The bacterial thiamine biosynthesis protein ThiS, here from Bifidobacteriaceae, posed a problem of mixed chemistry. The site combined greasy side chains on its strands with acidic residues and an arginine, so an antibody had to cover hydrophobic surface while accommodating the charges beside it.

Target sequence: MQIVVNGEIVEAQDGLTVAQLIAQRYGSDAGLGIAVAIGDDVLSRAQWESAVICDGNQIEILSAVQGG

Starting antibody Fv: VH: QVQLVQSGGEVKKPGASVKVSCKASGYTFTNYGISWVRQAPGQGLEWMGWILPKSGKTNYEQKFQGRVTMTTDTSTGTAYMELRSLTSDDTAVYYCARPQFYLGNLILSGGMDVWGQGTTVTVSS VL: DIQLTQSPDSLAVSLGERATINCKSSQSLFDEYMDIYALAWYQQKPGQPPKLLIYWADKRESGVPDRFSGSGSGTDFTLTISSLQAEDVAVYYCQQGVSAPFTFGGGTKVDIK

A model of the two together, with the target as the first chain:
């Protein structure tokens, strides 16, 4: 499926969860200071494992650790 | 280099309105929110509300609901706060400030890392 | 609304000694979106806007001297100045960032004894 992550078009596997996307980008032990929105909806950390990403989703990831 | 520069102080009569401007420079205006905070003489800090320049979405503290309007002009990188029906209790220094983080339609937890110099509004008869 | 109570209201500390300021919230400041405690500390000197010192309870803002540190979790938070300097005379405020309205504590005035 095709999704948009921080304005970039990304090919992703069907059934990808937000937790899996974050693990792929920041490591499976990715820590504090990461927030994720799908469209205008900011997800709580508890929702990451159950939030399935759909084709055409617009995803924004904020990571204060990478902001320096 | 990142800064918020506010309009000059104003003296108003009860019942009037005031509109304070806050010009941003040194950063991408639509990547951050703008909060407004006031401080009455000798008193602490009072959060008034925020605006997201990208969407125009606002969130006002309940006591200001109906009296405050926050807007932005993204072409000039300027935020505005208008407070109507002024009373002497509105005499304060008004600050704009930039929250460190926002995502989607929310200001995320953090501090306000850039502050305007403040605008003194005096309401007297 | 989340209320923040700072203590003490004022504090006099000898130069080079430790100053400790407390902030207690009416409810947990855990931020479920970022898994952090959403508590910030500000310094304000007369005639100046507030200056951010600490965010997320214990993260020092860039350019802030390392004598300033924050700690705490849940509802109880502390700002510590490990060795008070003359330029640290100011009023200090905590602020919660969990939910609007983003309320401030009442402030703690720090003076030299």
């Amino acid at each position: 499926m095709q999704i948009v992550v921080n304005g970039e078009i990304v090919e992703a596997q069907d059934g990808l969860t937000v937790a899996q996307l974050i693990a792929q980008r920041y490591g499976s032990d990715a820590g504090l200071g990461i927030a994720v929105a799908i469209g205008d909806d900011v997800l709580s950390r508890a929702q990451w494992e159950s939030a399935v990403i759909c084709d055409g989703n617009q995803i924004e990831i904020l990571s204060a650790v990478q902001g320096g | 280099q990142v800064q918020l520069v506010q309009s000059g102080g104003e003296v108003k009569k009860p019942g009037a309105s005031v509109k304070v401007s806050c010009k941003a420079s040194g950063y991408t205006f639509t990547n951050y929110g703008i909060s407004w905070v006031r401080q009455a003489p000798g008193q602490g800090l009072e959060w008034m509300g925020w605006i997201l320049p990208k969407s125009g979405k606002t969130n006002y503290e309940q006591k200001f609901q109906g009296r405050v309007t926050m807007t932005t002009d993204t072409s000039t990188g300027t935020a505005y706060m208008e407070l109507r029906s002024l009373t002497s209790d509105d005499t304060a220094v008004y600050y704009c400030a930039r929250p460190q983080f926002y995502l989607g339609n929310l200001i995320l937890s953090g501090g306000m890392d850039v502050w305007g110099q403040g605008t003194t509004v005096t309401v007297s008869s | 609304d989340i209320q923040l109570t700072q203590s003490p209201d004022s504090l006099a500390v000898s130069l080079g000694e430790r100053a400790t300021i407390n902030c207690k919230s009416s409810q947990s400041l855990f931020d479920e979106y970022m898994d952090i405690y959403a508590l910030a500390w500000y310094q304000q000197k007369p005639g100046q806007p507030p200056k951010l010192l600490i965010y997320w309870a214990d993260k020092r803002e860039s350019g802030v001297p390392d004598r300033f540190s924050g700690s705490g979790s849940g509802t109880d938070f502390t700002l510590t100045i490990s060795s008070l300097q003359a330029e640290d005379v100011a009023v200090y405020y905590c602020q919660q960032g969990v939910s609007a309205p983003f309320t401030f504590g009442g402030g703690t005035k720090v003076d030299i004894k």

All structures and binding outcomes here were computed rather than measured. Heavy chain (HC) and light chain (LC) residues are numbered sequentially along each chain, and residues without a chain label belong to ThiS.

Initially, the HC's third loop covered the strands around Ala35 and Leu62, while the LC's first loop reached Gly33 and the stretch from Val42 to Arg45. Each variant was built on the template, meaning the best design so far, and compared with it.

## Variant 1: HC 103 and LC 32

HC leucine 103 to phenylalanine was paired with LC glutamate 32 to valine. The leucine had contacted Ala35, Val36, Ala37, Val42, Glu60 and Leu62; the glutamate had touched Ser44 and formed a backbone hydrogen bond with Arg45. The predicted interface was worse than the template's. No reliable pose emerged, so crowding by the ring was only one possible cause.

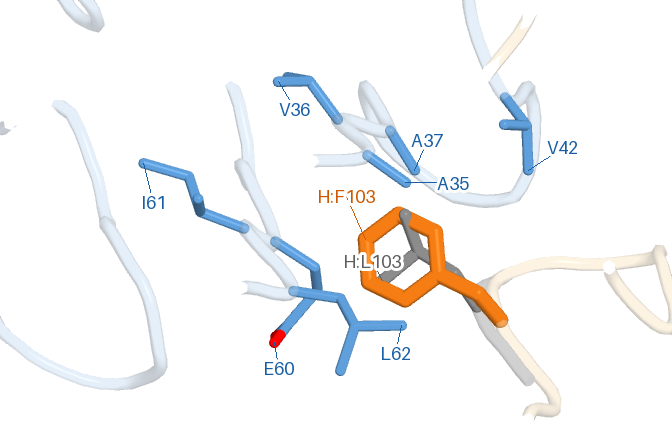
HC leucine 103 to phenylalanine near Ala35, Val42 and Leu62, with the old side chain gray, the new one orange and target residues blue. Dashes in these pictures mark polar contacts in a single prediction; only those that persist from model to model count as bonds in the text.

## Variant 2: HC 105 and 108

HC asparagine 105 to glutamine lengthened a residue resting against Asp40, and HC leucine 108 to threonine shortened one grazing Ala35, Val42 and Leu62. Together they lowered predicted binding. The pose was uncertain, but threonine may have suited those greasy neighbors less well.

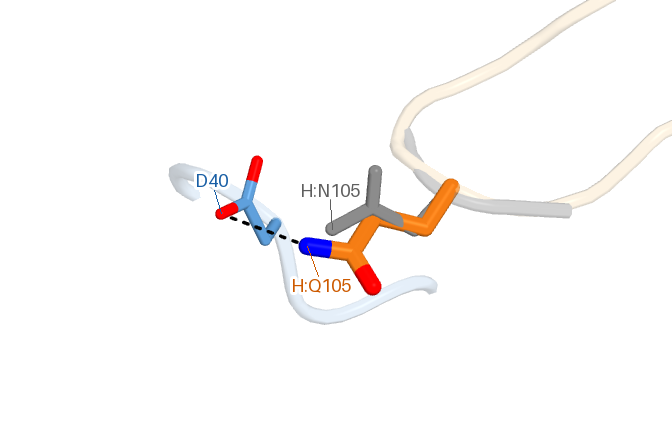
HC asparagine 105 to glutamine beside Asp40.

## Variant 3: HC 102 and 106

HC tyrosine 102 to lysine came with HC leucine 106 to glycine. The tyrosine had no consistent target contact, while the leucine lay against Val42. The antibody was predicted to bind more loosely and could not be placed confidently. Glycine, lacking a side chain, plausibly left Val42 less covered.

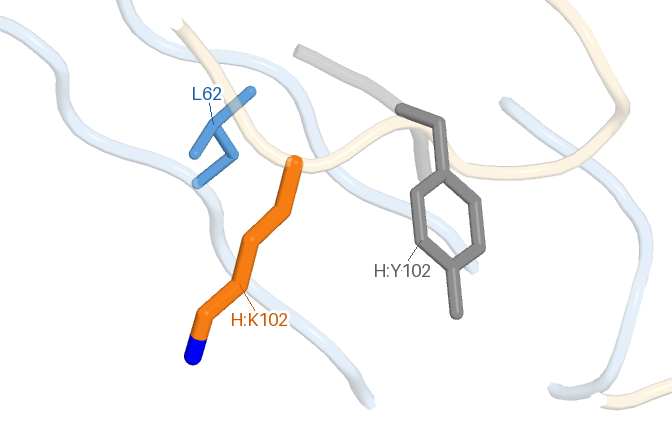
HC tyrosine 102 to lysine near Leu62, with the variant overlaid on the earlier pose.

## Variant 4: HC 54 and 108

HC lysine 54 to arginine altered a residue without regular target contact, while HC leucine 108 to arginine put a charge near Ala35, Val42 and Leu62. The modelled interface fell below the template's, with no dependable pose. Those nonpolar neighbors may have poorly compensated a charge for losing water.

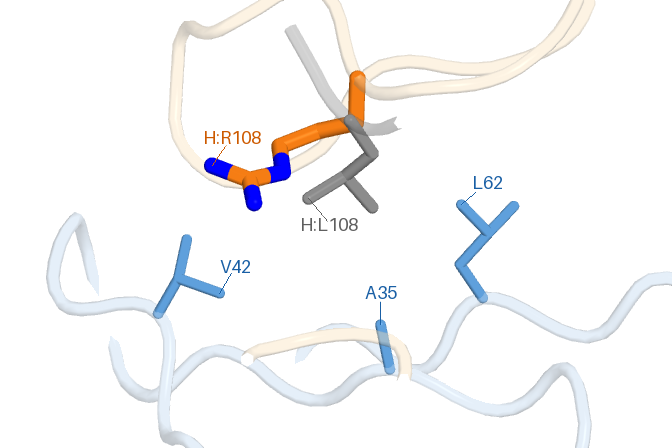
HC leucine 108 to arginine near Ala35, Val42 and Leu62.

## Variant 5: HC 106 and LC 32

HC leucine 106 to methionine, against Val42, accompanied LC glutamate 32 to lysine, beside Ser44 and Arg45. The pair raised predicted binding and formed the new template. Both residues kept their contacts, and LC Met34 gained one with Ala35. Flexible methionine may have fitted better, or lysine may have suited this acidic protein; neither was tested alone.

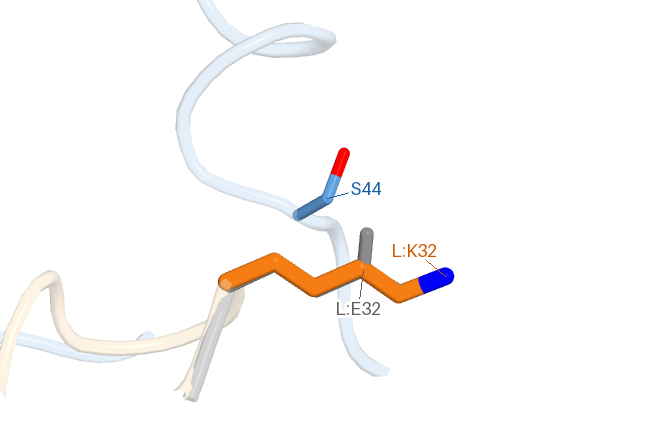
LC glutamate 32 to lysine beside Ser44.

## Variant 6: LC 36 and 97

LC isoleucine 36 to valine trimmed a residue brushing Gly33, and LC glycine 97 to serine changed one with no lasting target contact. The antibody was predicted to bind more tightly, and both were carried forward. The valine lightly touched Leu32 and Gly33, the serine made no regular contact, and LC Met34 lost Ala35. These contacts did not explain the gain.

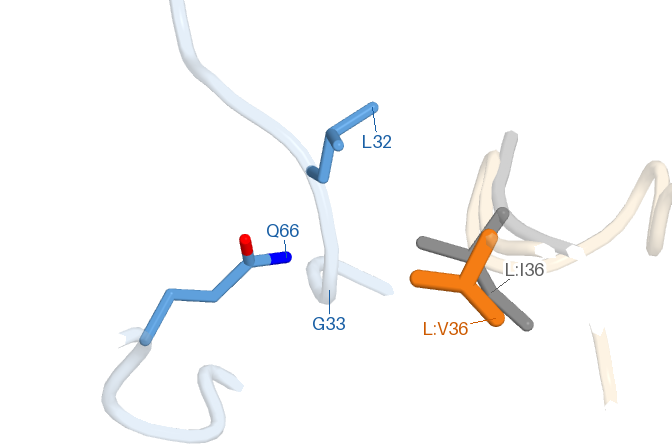
LC isoleucine 36 to valine near Leu32, Gly33 and Gln66.

## Variant 7: HC 104 and LC 33

HC glycine 104 to alanine was combined with LC tyrosine 33 to isoleucine. The glycine had skimmed Ala37, Gly39, Asp40 and Val42; the tyrosine had spanned Val42, Leu43 and Ser44. The predicted interface was poorer than the template's.

Alanine kept the light contacts, but isoleucine reached only Val42, suggesting that the broad ring mattered. HC Leu103 also lost Val42 and Leu62, and HC Asn105 lost the backbone hydrogen bond it made with Asp40 in the template.

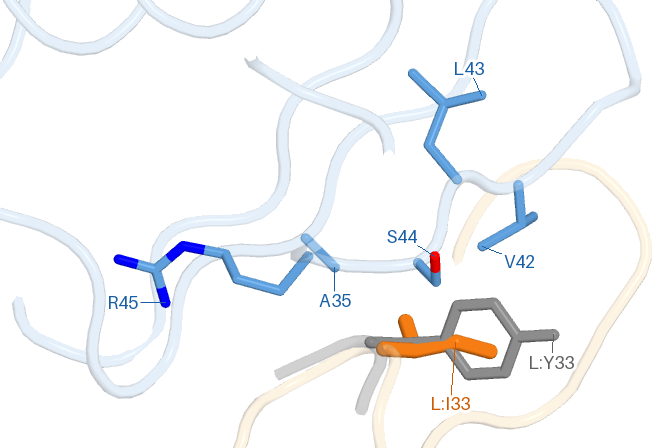
LC tyrosine 33 to isoleucine near Val42, Leu43 and Ser44.

## Variant 8: HC 105 and 106

HC asparagine 105 to aspartate and HC methionine 106 to isoleucine changed the residues against Asp40 and Val42, respectively. Predicted binding dropped sharply. Both still touched their partners, but the backbone hydrogen bond to Asp40 disappeared. Repulsion between the aspartates was a likely cause, though the branched isoleucine could have contributed.

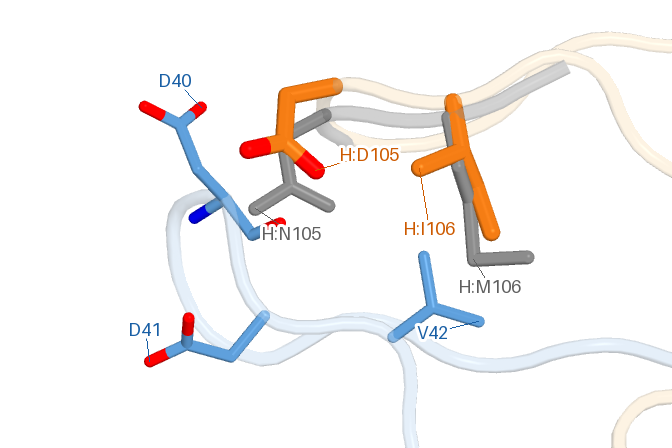
HC asparagine 105 to aspartate and methionine 106 to isoleucine beside Asp40, Asp41 and Val42.

## Variant 9: HC 105 and LC 34

HC asparagine 105 to glycine was paired with LC methionine 34 to phenylalanine. The old residues had touched and formed backbone hydrogen bonds with Asp40 and Gly33, respectively. The antibody was predicted to bind about as before, so the template stayed.

Both bonds vanished, and the glycine lost contact, but phenylalanine covered Gly33, Ile34, Ala35 and Leu62. HC Gly104 gained a backbone hydrogen bond to Glu60, and HC Leu108 replaced HC Leu103 against Val42. Gains and losses apparently balanced.

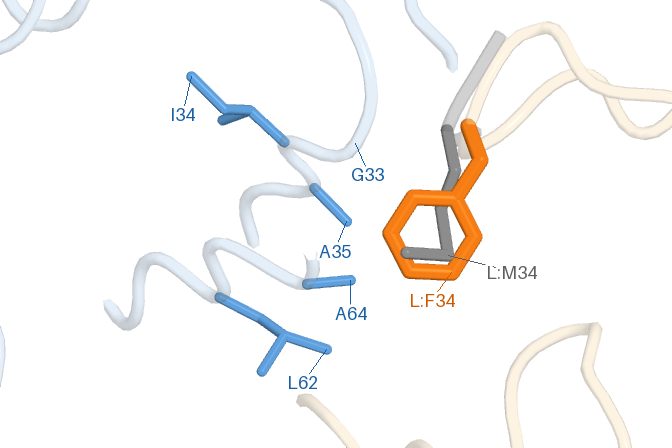
LC methionine 34 to phenylalanine near Gly33, Ile34, Ala35 and Leu62.

## Variant 10: HC 108 and LC 55

HC leucine 108 to glutamate, near Ala35, Val42 and Leu62, came with LC tyrosine 55 to glutamate, at a framework position without consistent target contact. The modelled interface was far worse than the template's, and the pose unreliable. Two added acids may have been repelled by ThiS, and one also displaced a leucine from nonpolar surroundings.

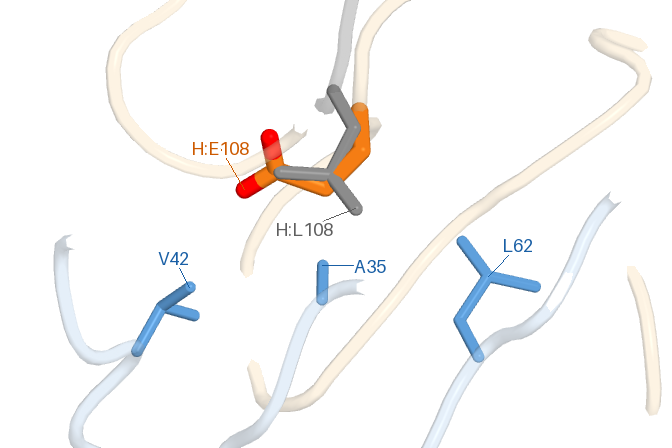
HC leucine 108 to glutamate near Ala35, Val42 and Leu62.

## Variant 11: LC 33 and 34

LC tyrosine 33 to aspartate removed the ring covering Val42, Leu43 and Ser44, while LC methionine 34 to threonine shortened the residue against Gly33. The pair greatly lowered predicted binding. No trustworthy pose remained, but small polar side chains probably could not replace the lost packing.

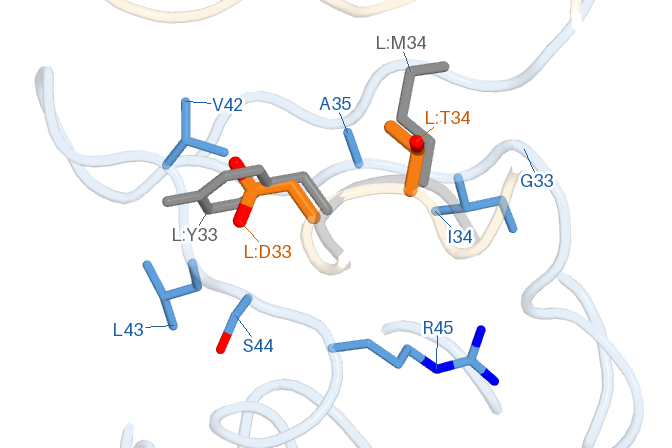
LC tyrosine 33 to aspartate and methionine 34 to threonine near Gly33, Val42, Leu43 and Ser44.

## Variant 12: HC 103 and 105

HC leucine 103 to tyrosine enlarged the central contact with the strands, and HC asparagine 105 to glutamate placed an acid at the Asp40 contact. The antibody was predicted to bind much more loosely, with no convincing pose. Crowding and charge repulsion were both plausible, echoing variants 1 and 8.

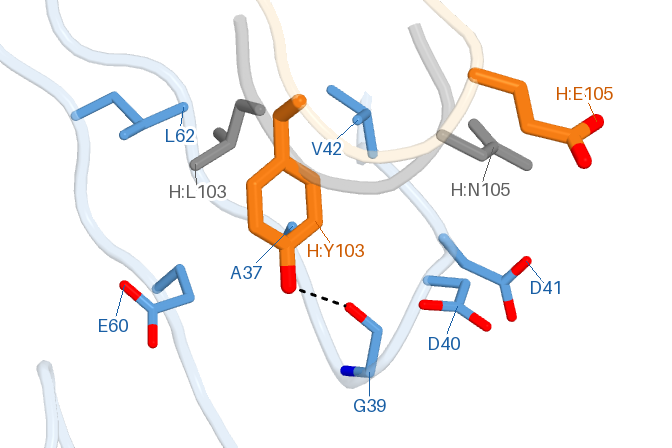
HC leucine 103 to tyrosine and asparagine 105 to glutamate near Ala37, Asp40, Glu60 and Leu62.

## Variant 13: HC 104 and 105

HC glycine 104 to aspartate and HC asparagine 105 to glycine altered the loop where it passed Gly39 and bonded to Asp40. The predicted interface fell far below the template's, and the pose was uncertain. Because glycine at HC 105 had been tolerated in variant 9, albeit with another substitution, the added acid was the likelier cause.

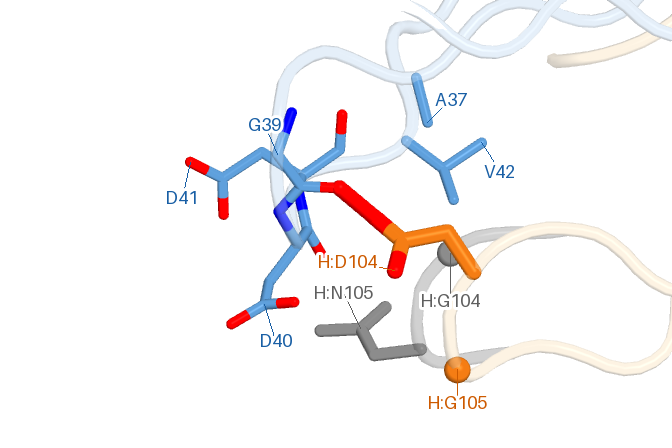
HC glycine 104 to aspartate and asparagine 105 to glycine near Gly39, Asp40 and Val42.

## Variant 14: HC 104 and LC 55

HC glycine 104 to serine, close to Ala37 and Asp40, accompanied LC tyrosine 55 to histidine, outside the regular contacts. Predicted binding fell steeply. Serine hydrogen-bonded to Glu60 and HC Leu108 settled against Ala35 and Leu62, but HC Leu103 lost Ala35, Val36 and Ala37. The new bonds may have come at the cost of better packing, although the histidine, still without target contact, could have acted indirectly.

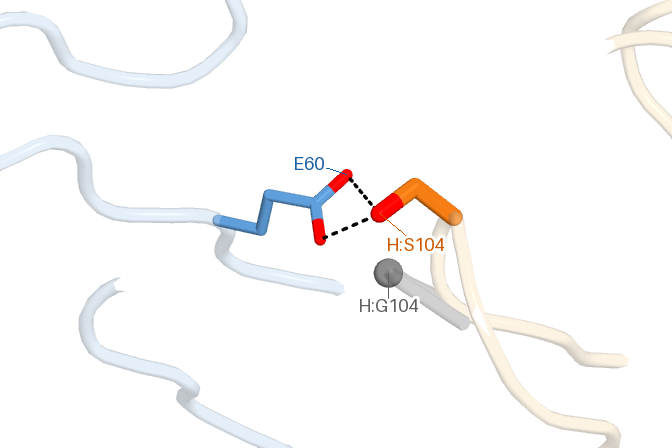
HC glycine 104 to serine beside Glu60, with the old binder overlaid on the new pose.

## Variant 15: HC 104 and 109

HC glycine 104 to alanine, at the position skimming Asp40 and its neighbors, was paired with HC serine 109 to glycine, which altered a residue lacking steady target contact. The antibody was predicted to bind more tightly, and this became the template.

Alanine rested against Asp40, while the glycine made no regular contact. HC Leu103 lost Val42, and HC Asn105 lost its packing and backbone-to-backbone bond with Asp40. The loop may have settled more favorably, but alanine had also appeared in the poorer variant 7 and could not be credited alone.

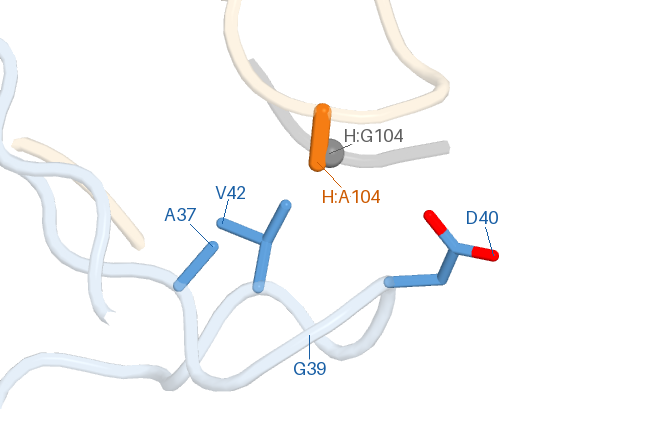
HC glycine 104 to alanine near Ala37, Gly39, Asp40 and Val42.

## What the site asked of an antibody

Variant 15 was the best overall, predicted to bind far better than the starting antibody, with a moderately confident interface. It carried HC Ala104, Met106 and Gly109, and LC Lys32, Val36 and Ser97.

Final sequence: VH: QVQLVQSGGEVKKPGASVKVSCKASGYTFTNYGISWVRQAPGQGLEWMGWILPKSGKTNYEQKFQGRVTMTTDTSTGTAYMELRSLTSDDTAVYYCARPQFYLANMILGGGMDVWGQGTTVTVSS VL: DIQLTQSPDSLAVSLGERATINCKSSQSLFDKYMDVYALAWYQQKPGQPPKLLIYWADKRESGVPDRFSGSGSGTDFTLTISSLQAEDVAVYYCQQSVSAPFTFGGGTKVDIK

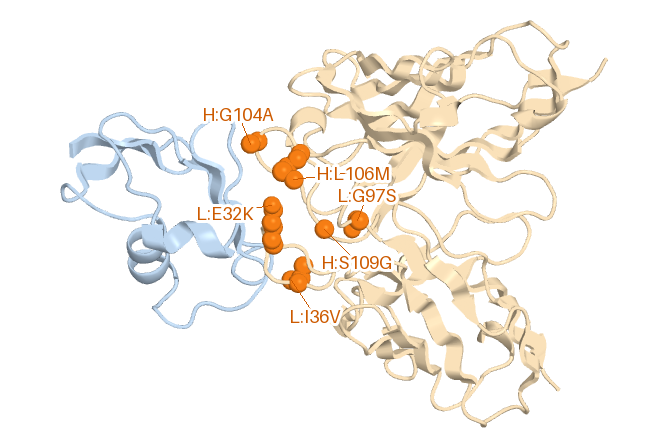
The final complex, with ThiS pale blue, the antibody pale orange and side chains differing from the start as orange spheres.

The predictions favored hydrophobic coverage of the strands: HC Leu103 over Ala35, Val36, Ala37 and Leu62, HC Met106 against Val42, and leucine nearby at HC 108. Beside Asp40 they favored small, neutral residues, namely HC Ala104 and HC Asn105, which in the final model hydrogen-bonded to that residue's backbone.

On the LC, they favored the broad ring of Tyr33 across Val42 to Ser44, a large hydrophobic residue at position 34, and Lys32, whose backbone bonded to Arg45. HC Phe101 against Leu62 and Ala64, LC Trp56 against Gly33 and Ala64, and the salt bridge from LC Asp35 to Arg45 persisted but were never varied.

Because substitutions came in pairs, single-position lessons remained inferences. The predictions argued against aromatic rings at HC 103, acids at HC 104 or 105, polar or charged residues at HC 108, and smaller replacements for LC Tyr33.